# Nanobody substitutions at an interface with acyl carrier protein

The target was bacterial acyl carrier protein: MVQKLVKSAASGEMSRHTTESKDYVMSNIEDRVRKIVAEQLGVKEEEVKAEASFVDDLGADSLDTVELVMALEEEFETEIPDEEAEKITTVQLAIDYINNNLS

The starting nanobody, numbered sequentially along its chain, was: QVQLQESGGGLVQAGGSLRLSCAASGSTDLIIIMGWYRQAPGKEREQVAGISSRGRTAYADSVKGRFTISRDNDTVYLQMNSLKPEDTAVYYCAALARVSPGSPSFERYWGQGTQVTVSS

Computed backbone of the complex, before any changes:
């Protein structure tokens, strides 16, 4: 029932999604990054805090971080140069990179 | 649901070559990465190589220059050259896939493993 109201009511003119969409997009990216990190590193999502270091806090070795970067590239349809990938050492840095490279 | 079928393992002398294959079937459109892991007796499983659906590849330092991962549709290959006794392990094909279209959750699938033994 609830899902139908938003799409049908739009009638092609103006959508009410713009402001809420920005907040949703930011939350969606962070959530998606955290879920990928949790799956790749074999930790619970609740352990994946923004400030967590992949190596020091989440137990990743260098091979894990390579696979993590590849998973992020595929999920967000972006490319992360090797030099930039080396700088992505925490969950927040991964989120920041994705946000800065959305377009 | 994804199924992975490996082939190509065996016994080879040091300096030799082998080519592993992994065919994916099922919900293959949900796969974002395929790759190879290996596990030697008494050691932890480690990533060997990975390839994304768009062809980006990555390799463990220990195999760079010797191993090449490639993909043809839903089949992934690992060409292993200049093999060393320390490459002896069970090699597993793996796939990381989205649980369903649009889901933020992922699952990892594994093949049954194929033994690679490199004699000195």

All structures and effects described here were computed, not measured.

## 1. I33F, L96S and R108K

With I33F, L96S and R108K, predicted binding was essentially unchanged, and the starting design remained the baseline. The pose shifted, with Phe33 in CDR1 lying against target Val66 and Glu67 instead of Met70 and Ala71. In CDR3, Ser96 gained a hydrogen bond to target Glu67, while Lys108 kept arginine's salt bridge there but lost its hydrogen bond to Gln40. Gains and losses apparently cancelled.

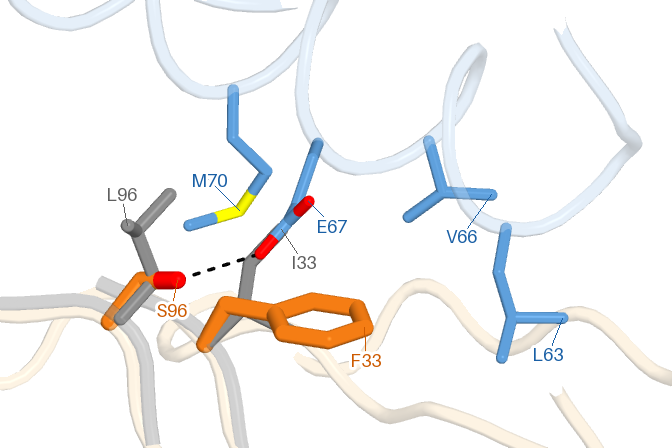
I33F and L96S near target Val66, Glu67 and Met70, with the old binder overlaid on the new pose (old side chains gray, new orange, target blue). Here and below, any dashes link polar atoms that lie close in one sampled model; only those that persist from model to model count as bonds in the text.

## 2. I32F and F106I

Combining I32F and F106I weakened the modelled interaction. Ile32 in CDR1 had rested against target Ala71 and Glu74, and Phe106 in CDR3 against Ile36 and Glu75. The candidate could not be placed reliably, and neither change in shape could be blamed individually.

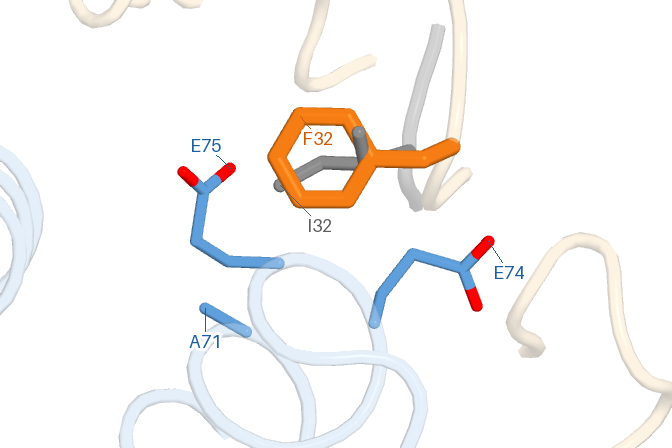
I32F near target Ala71, Glu74 and Glu75, overlaid on the earlier pose.

## 3. I33Q and I51F

The candidate carrying I33Q and I51F came out behind in the prediction. Its pose was uncertain, but polar glutamine may have suited target Met70 and Ala71 less well than isoleucine. Ile51 in CDR2 had only grazed target Met70.

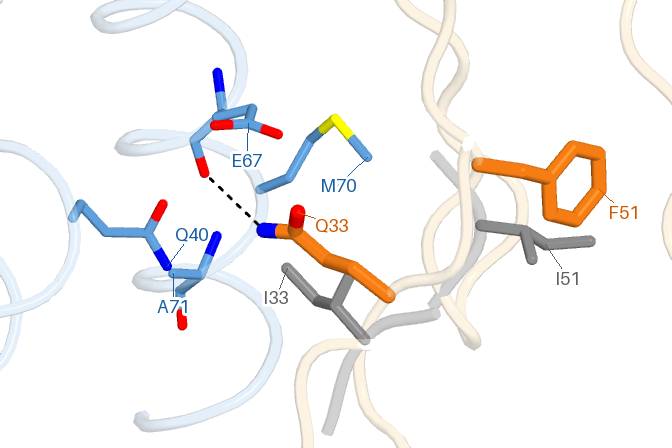
I33Q and I51F near target Met70 and Ala71.

## 4. S52D and L96Y

S52D with L96Y was predicted to bind worse, with no dependable pose. Ser52 in CDR2 had hydrogen-bonded to target Glu74, which would probably repel aspartate. Tyr96 also added bulk where leucine had scarcely reached target Glu39, Gln40 and Ala71.

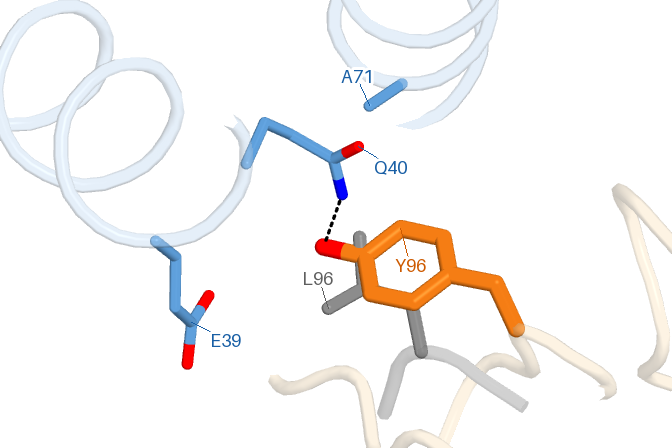
L96Y near target Glu39, Gln40 and Ala71.

## 5. I32V, S52H and L96I

Predicted binding was weaker with I32V, S52H and L96I. Binder residue 32 became smaller and residue 52 larger, both beside target Glu74, while residue 96 changed only its branching. Without a trustworthy pose, the cause remained unresolved.

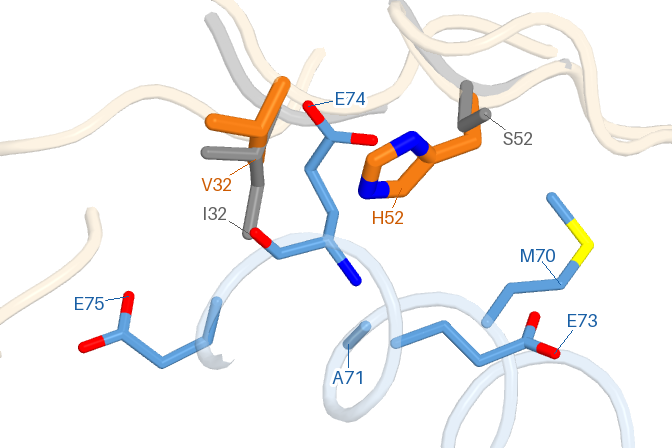
S52H and I32V near target Met70, Ala71 and Glu74, overlaid on the earlier pose.

## 6. A58E

A58E was predicted to destabilize the complex and left its geometry uncertain. Ala58 in CDR2 had lightly touched target Val66 and Met70. A carboxylate was probably ill suited to this hydrophobic patch, especially with target Glu67 nearby.

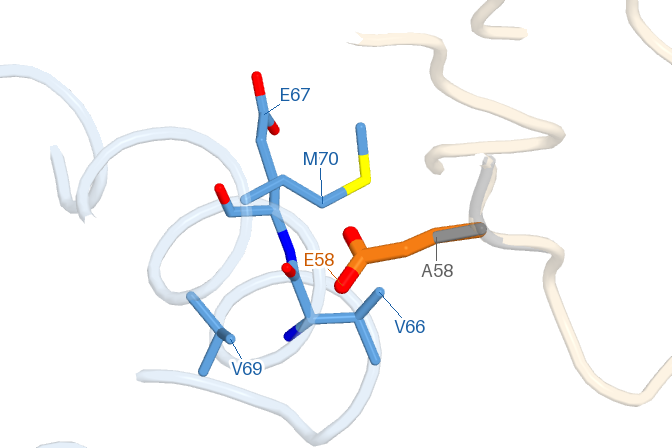
A58E near target Val66, Glu67 and Met70, overlaid on the earlier pose.

## 7. L96A and R108D

The modelled interaction weakened with L96A and R108D, and no clear binding mode emerged. The binder's Leu96 had made little contact, whereas Arg108 had bonded to target Gln40 and Glu67. Placing a negative charge opposite Glu67 was the likelier, though unisolated, cause.

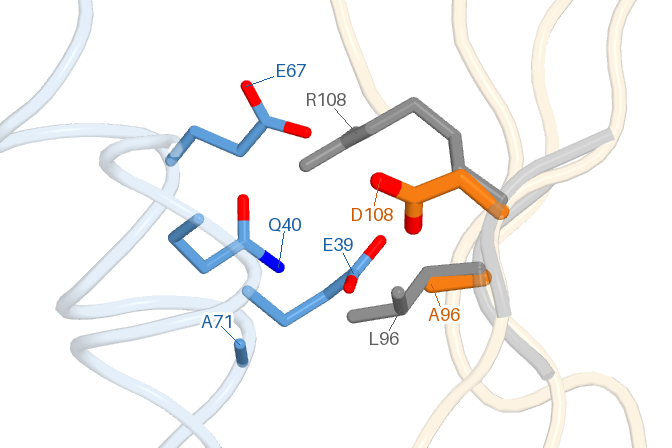
R108D and L96A near target Gln40 and Glu67, overlaid on the earlier pose.

## 8. S52F

S52F alone came out behind in the prediction, without a reliable pose. Phenylalanine could not reproduce serine's hydrogen bond to target Glu74 and may have crowded the helix. Together with the aspartate and histidine candidates, this suggested that binder position 52 favored a small, neutral residue.

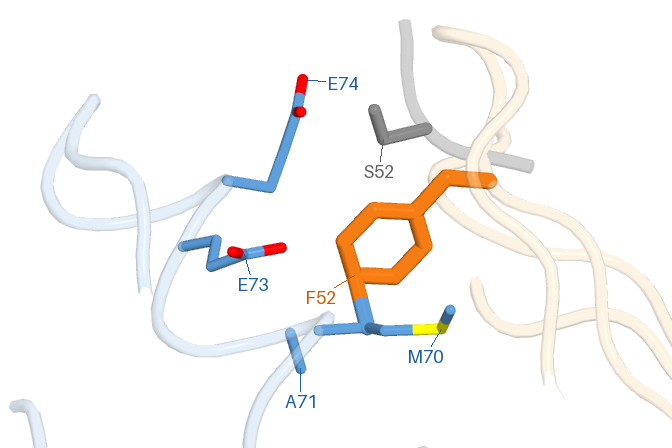
S52F near target Met70, Glu73 and Glu74.

## 9. R56M

Predicted binding weakened with R56M, and the placement became doubtful. Arg56 in CDR2 had formed salt bridges with target Glu73 and Asp82 and a hydrogen bond to the Ile80 backbone. Methionine offered a long side chain but neither charge nor hydrogen-bond donors, which probably explained the loss.

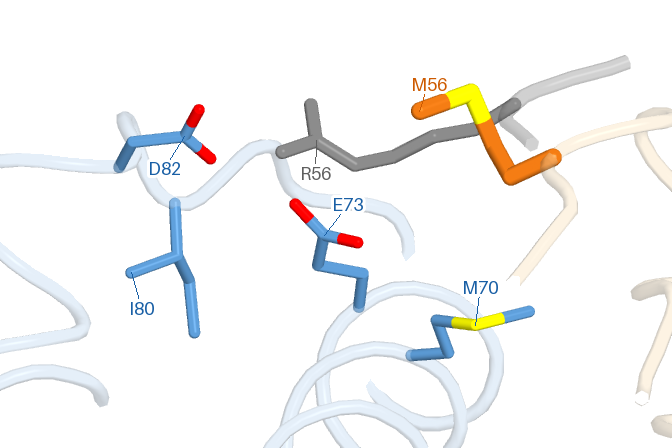
R56M near target Glu73, Ile80 and Asp82.

## 10. T57K and R108L

T57K with R108L was predicted to bind worse and could not be positioned with confidence. Thr57 in CDR2 had only brushed target Met70. The binder's Leu108 could not replace arginine's bonds to target Gln40 and Glu67, a plausible but unseparated cost.

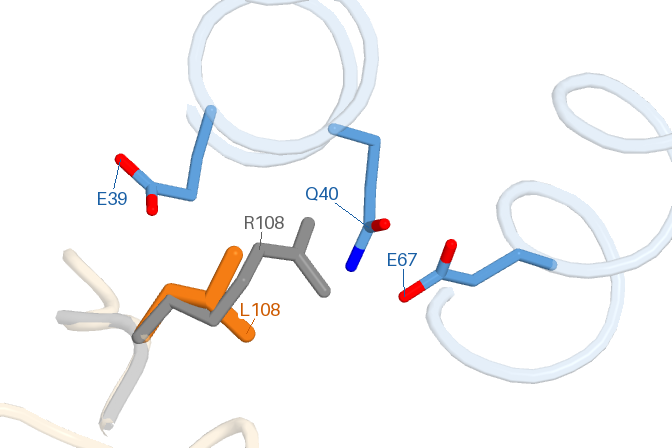
R108L near target Gln40 and Glu67, overlaid on the earlier pose.

## 11. A58L

A58L strengthened the modelled interaction and was carried into a new baseline. Where alanine had hardly reached, leucine packed against target Val66, Glu67 and Met70. Covering this patch with nonpolar carbon, rather than glutamate's charge, apparently outweighed losses elsewhere, including the hydrogen bond from binder Ser52 to target Glu74.

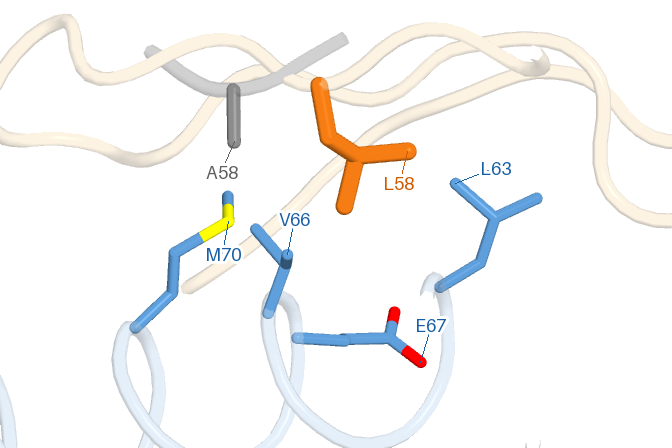
A58L near target Val66, Glu67 and Met70.

## 12. I32F, T57R and S103E

With I32F, T57R and S103E, predicted binding was much stronger, and all three entered the baseline. Phe32 retained isoleucine's packing on target Ala71 and Glu74, while Arg57 only skimmed Val66 and Met70. In CDR3, Glu103 formed a salt bridge with target Lys35, where serine had merely grazed Glu75. The binder's Arg54 also moved from target Glu74 toward Glu73.

The new charge pair was a plausible contributor, but no substitution was isolated. Phe32 was evidently tolerated here, hinting that F106I had been the liability in candidate 2, although the backgrounds differed.

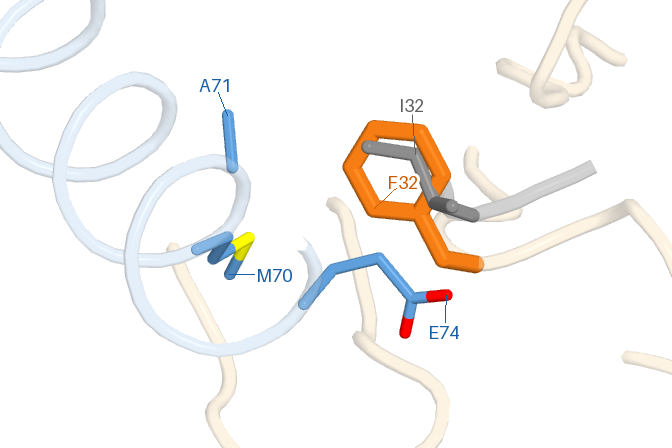
I32F near target Met70, Ala71 and Glu74.

## 13. R98L

R98L was predicted to destabilize the complex relative to this baseline. Arg98 in CDR3 had made salt bridges with target Glu74 and Glu75 and a hydrogen bond to the Glu74 backbone. Leucine hardly reached Glu74, so it seemed to surrender these bonds without supplying packing in return.

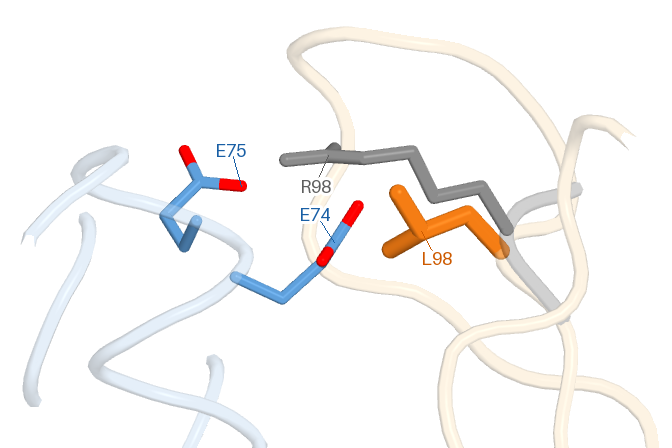
R98L near target Glu74 and Glu75.

## 14. I33H and R56K

I33H with R56K came out far behind in the prediction, with no credible pose. Binder Ile33 had packed on target Glu67 and Met70, and Arg56 on Val69 and Met70 alongside its polar bonds. Histidine made position 33 more polar, while lysine kept the charge at 56 but lacked the broad guanidinium group that had linked target Glu73, Ile80 and Asp82. Either could have mattered.

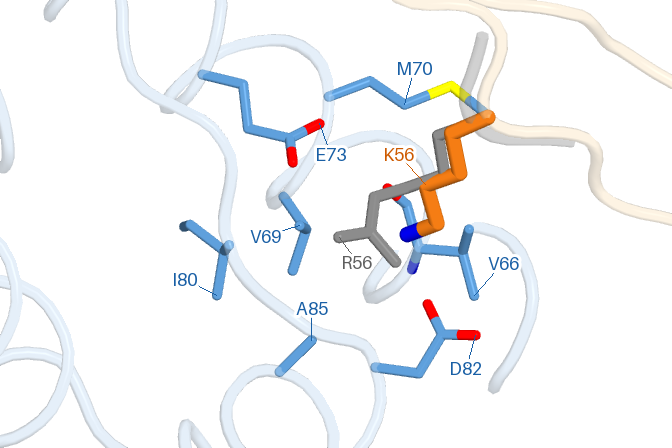
R56K near target Glu73, Ile80 and Asp82, overlaid on the earlier pose.

## 15. R54S

The modelled interaction became weaker with R54S. Arg54 in CDR2 had hydrogen-bonded to the backbone of target Glu73 and lain against Glu73, Glu77 and Thr78. Serine made only glancing contact with Glu73 and Glu79, and was probably too short to span this helix end and loop.

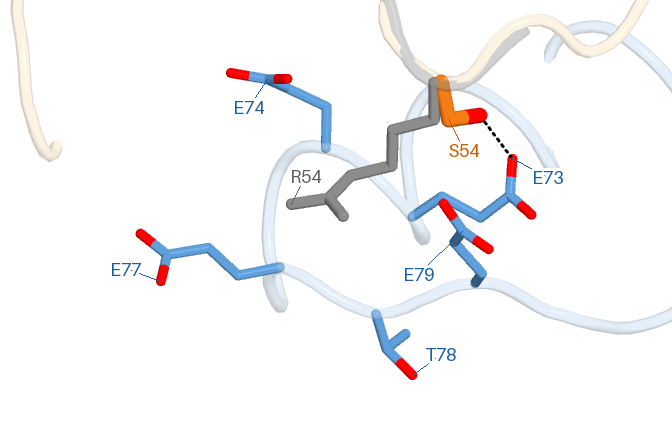
R54S near target Glu73, Glu77, Thr78 and Glu79.

## 16. R54E, R56K and L58Y

The combination of R54E, R56K and L58Y was predicted to bind far worse. Its pose was unreliable, and each change in CDR2 offered a possible reason. Glu54 brought negative charge toward target Glu73 and Glu77, Lys56 again replaced the guanidinium group, and Tyr58 may have been too bulky for leucine's site on target Val66 and Met70.

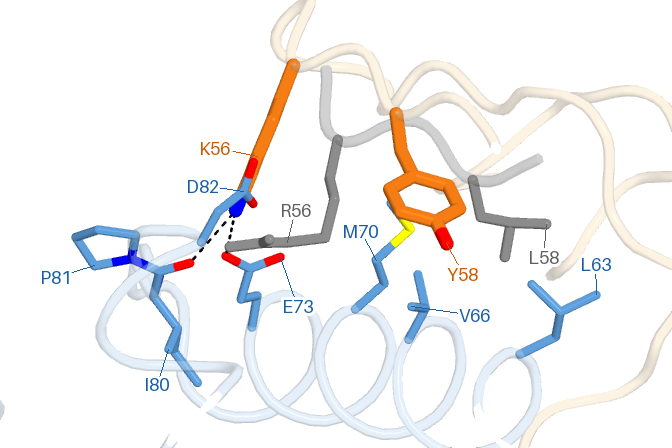
R56K and L58Y near target Val66, Met70, Glu73 and Asp82.

## 17. L96K

L96K was predicted to stabilize the complex and joined the baseline. Leucine had made only marginal contact with target Gln40 and Glu67, whereas lysine hydrogen-bonded to the former and formed a salt bridge with the latter. Its reach and positive charge appeared to suit this polar site, even though binder Arg108 lost its own bridge to Glu67. The binder's Phe106 also exchanged packing on target Ile36 for Gln40.

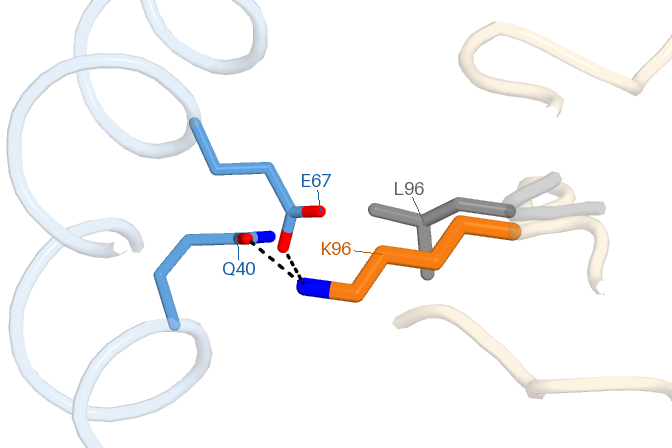
L96K near target Gln40 and Glu67.

## 18. R98F and P104V

R98F with P104V came out ahead in the prediction, and both were retained. Phe98 gave up the salt bridges to target Glu74 and Glu75 but, unlike leucine earlier, packed against Glu74. Val104 in CDR3 extended proline's contact with target Lys35 to Ile36. Elsewhere, binder Phe32 reached target Gln40, and binder Arg54 regained its salt bridge with Glu74. Added packing and this handover of charge pairing may have compensated, but neither substitution could be credited alone.

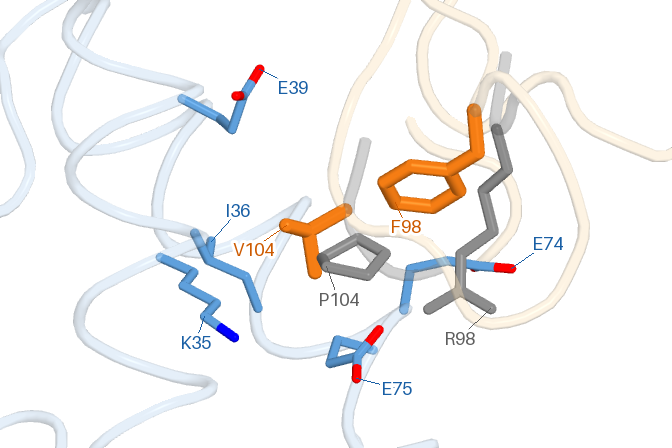
P104V and R98F near target Lys35, Ile36, Glu74 and Glu75.

## 19. S53E

Predicted binding was weaker with S53E, which was not adopted. Ser53 in CDR2 had hydrogen-bonded to target Glu74, whereas glutamate made almost no contact. Loss of the hydroxyl donor and repulsion between like charges were the probable causes.

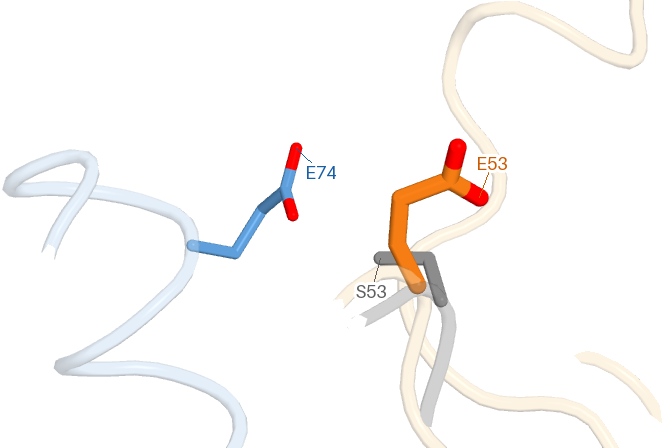
S53E near target Glu74.

## The resulting design and what the target favored

Candidate 18, carrying I32F, T57R, A58L, L96K, R98F, S103E and P104V, was the best overall. It had a confidently modelled interface and was predicted to bind far better than the starting nanobody.

Its sequence was: QVQLQESGGGLVQAGGSLRLSCAASGSTDLIFIMGWYRQAPGKEREQVAGISSRGRRLYADSVKGRFTISRDNDTVYLQMNSLKPEDTAVYYCAAKAFVSPGEVSFERYWGQGTQVTVSS

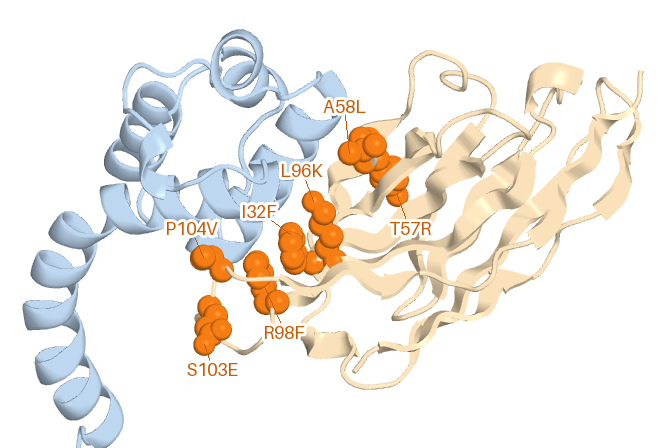
The final complex, with the target pale blue, the binder pale orange and substituted side chains as orange spheres.

The predictions favored nonpolar packing surrounded by well-placed positive charges. Binder Leu58 and Ile33 covered the target helix around Val66, Glu67 and Met70, with Phe32 on Ala71 and Glu74. In CDR3, Phe98 lay on target Glu74, while Val104 and Phe106 covered Lys35 to Gln40, although these residues were not tested individually.

The acidic surface called for long, basic side chains on the binder: Arg56 for target Glu73, Asp82 and the Ile80 backbone, Arg54 for Glu73 and Glu74, and Lys96 for Gln40 and Glu67. Serine suited binder positions 52 and 53, beside target Met70 and Glu74.

The predictions argued against shortening or neutralizing the arginines at binder positions 54 and 56, adding bulk at 52, and placing acidic residues at 53 or 58. Combinations that made position 33 polar or removed the positive charge at 108 also fared worse. The only acidic substitution retained, Glu103, had found a basic partner in target Lys35.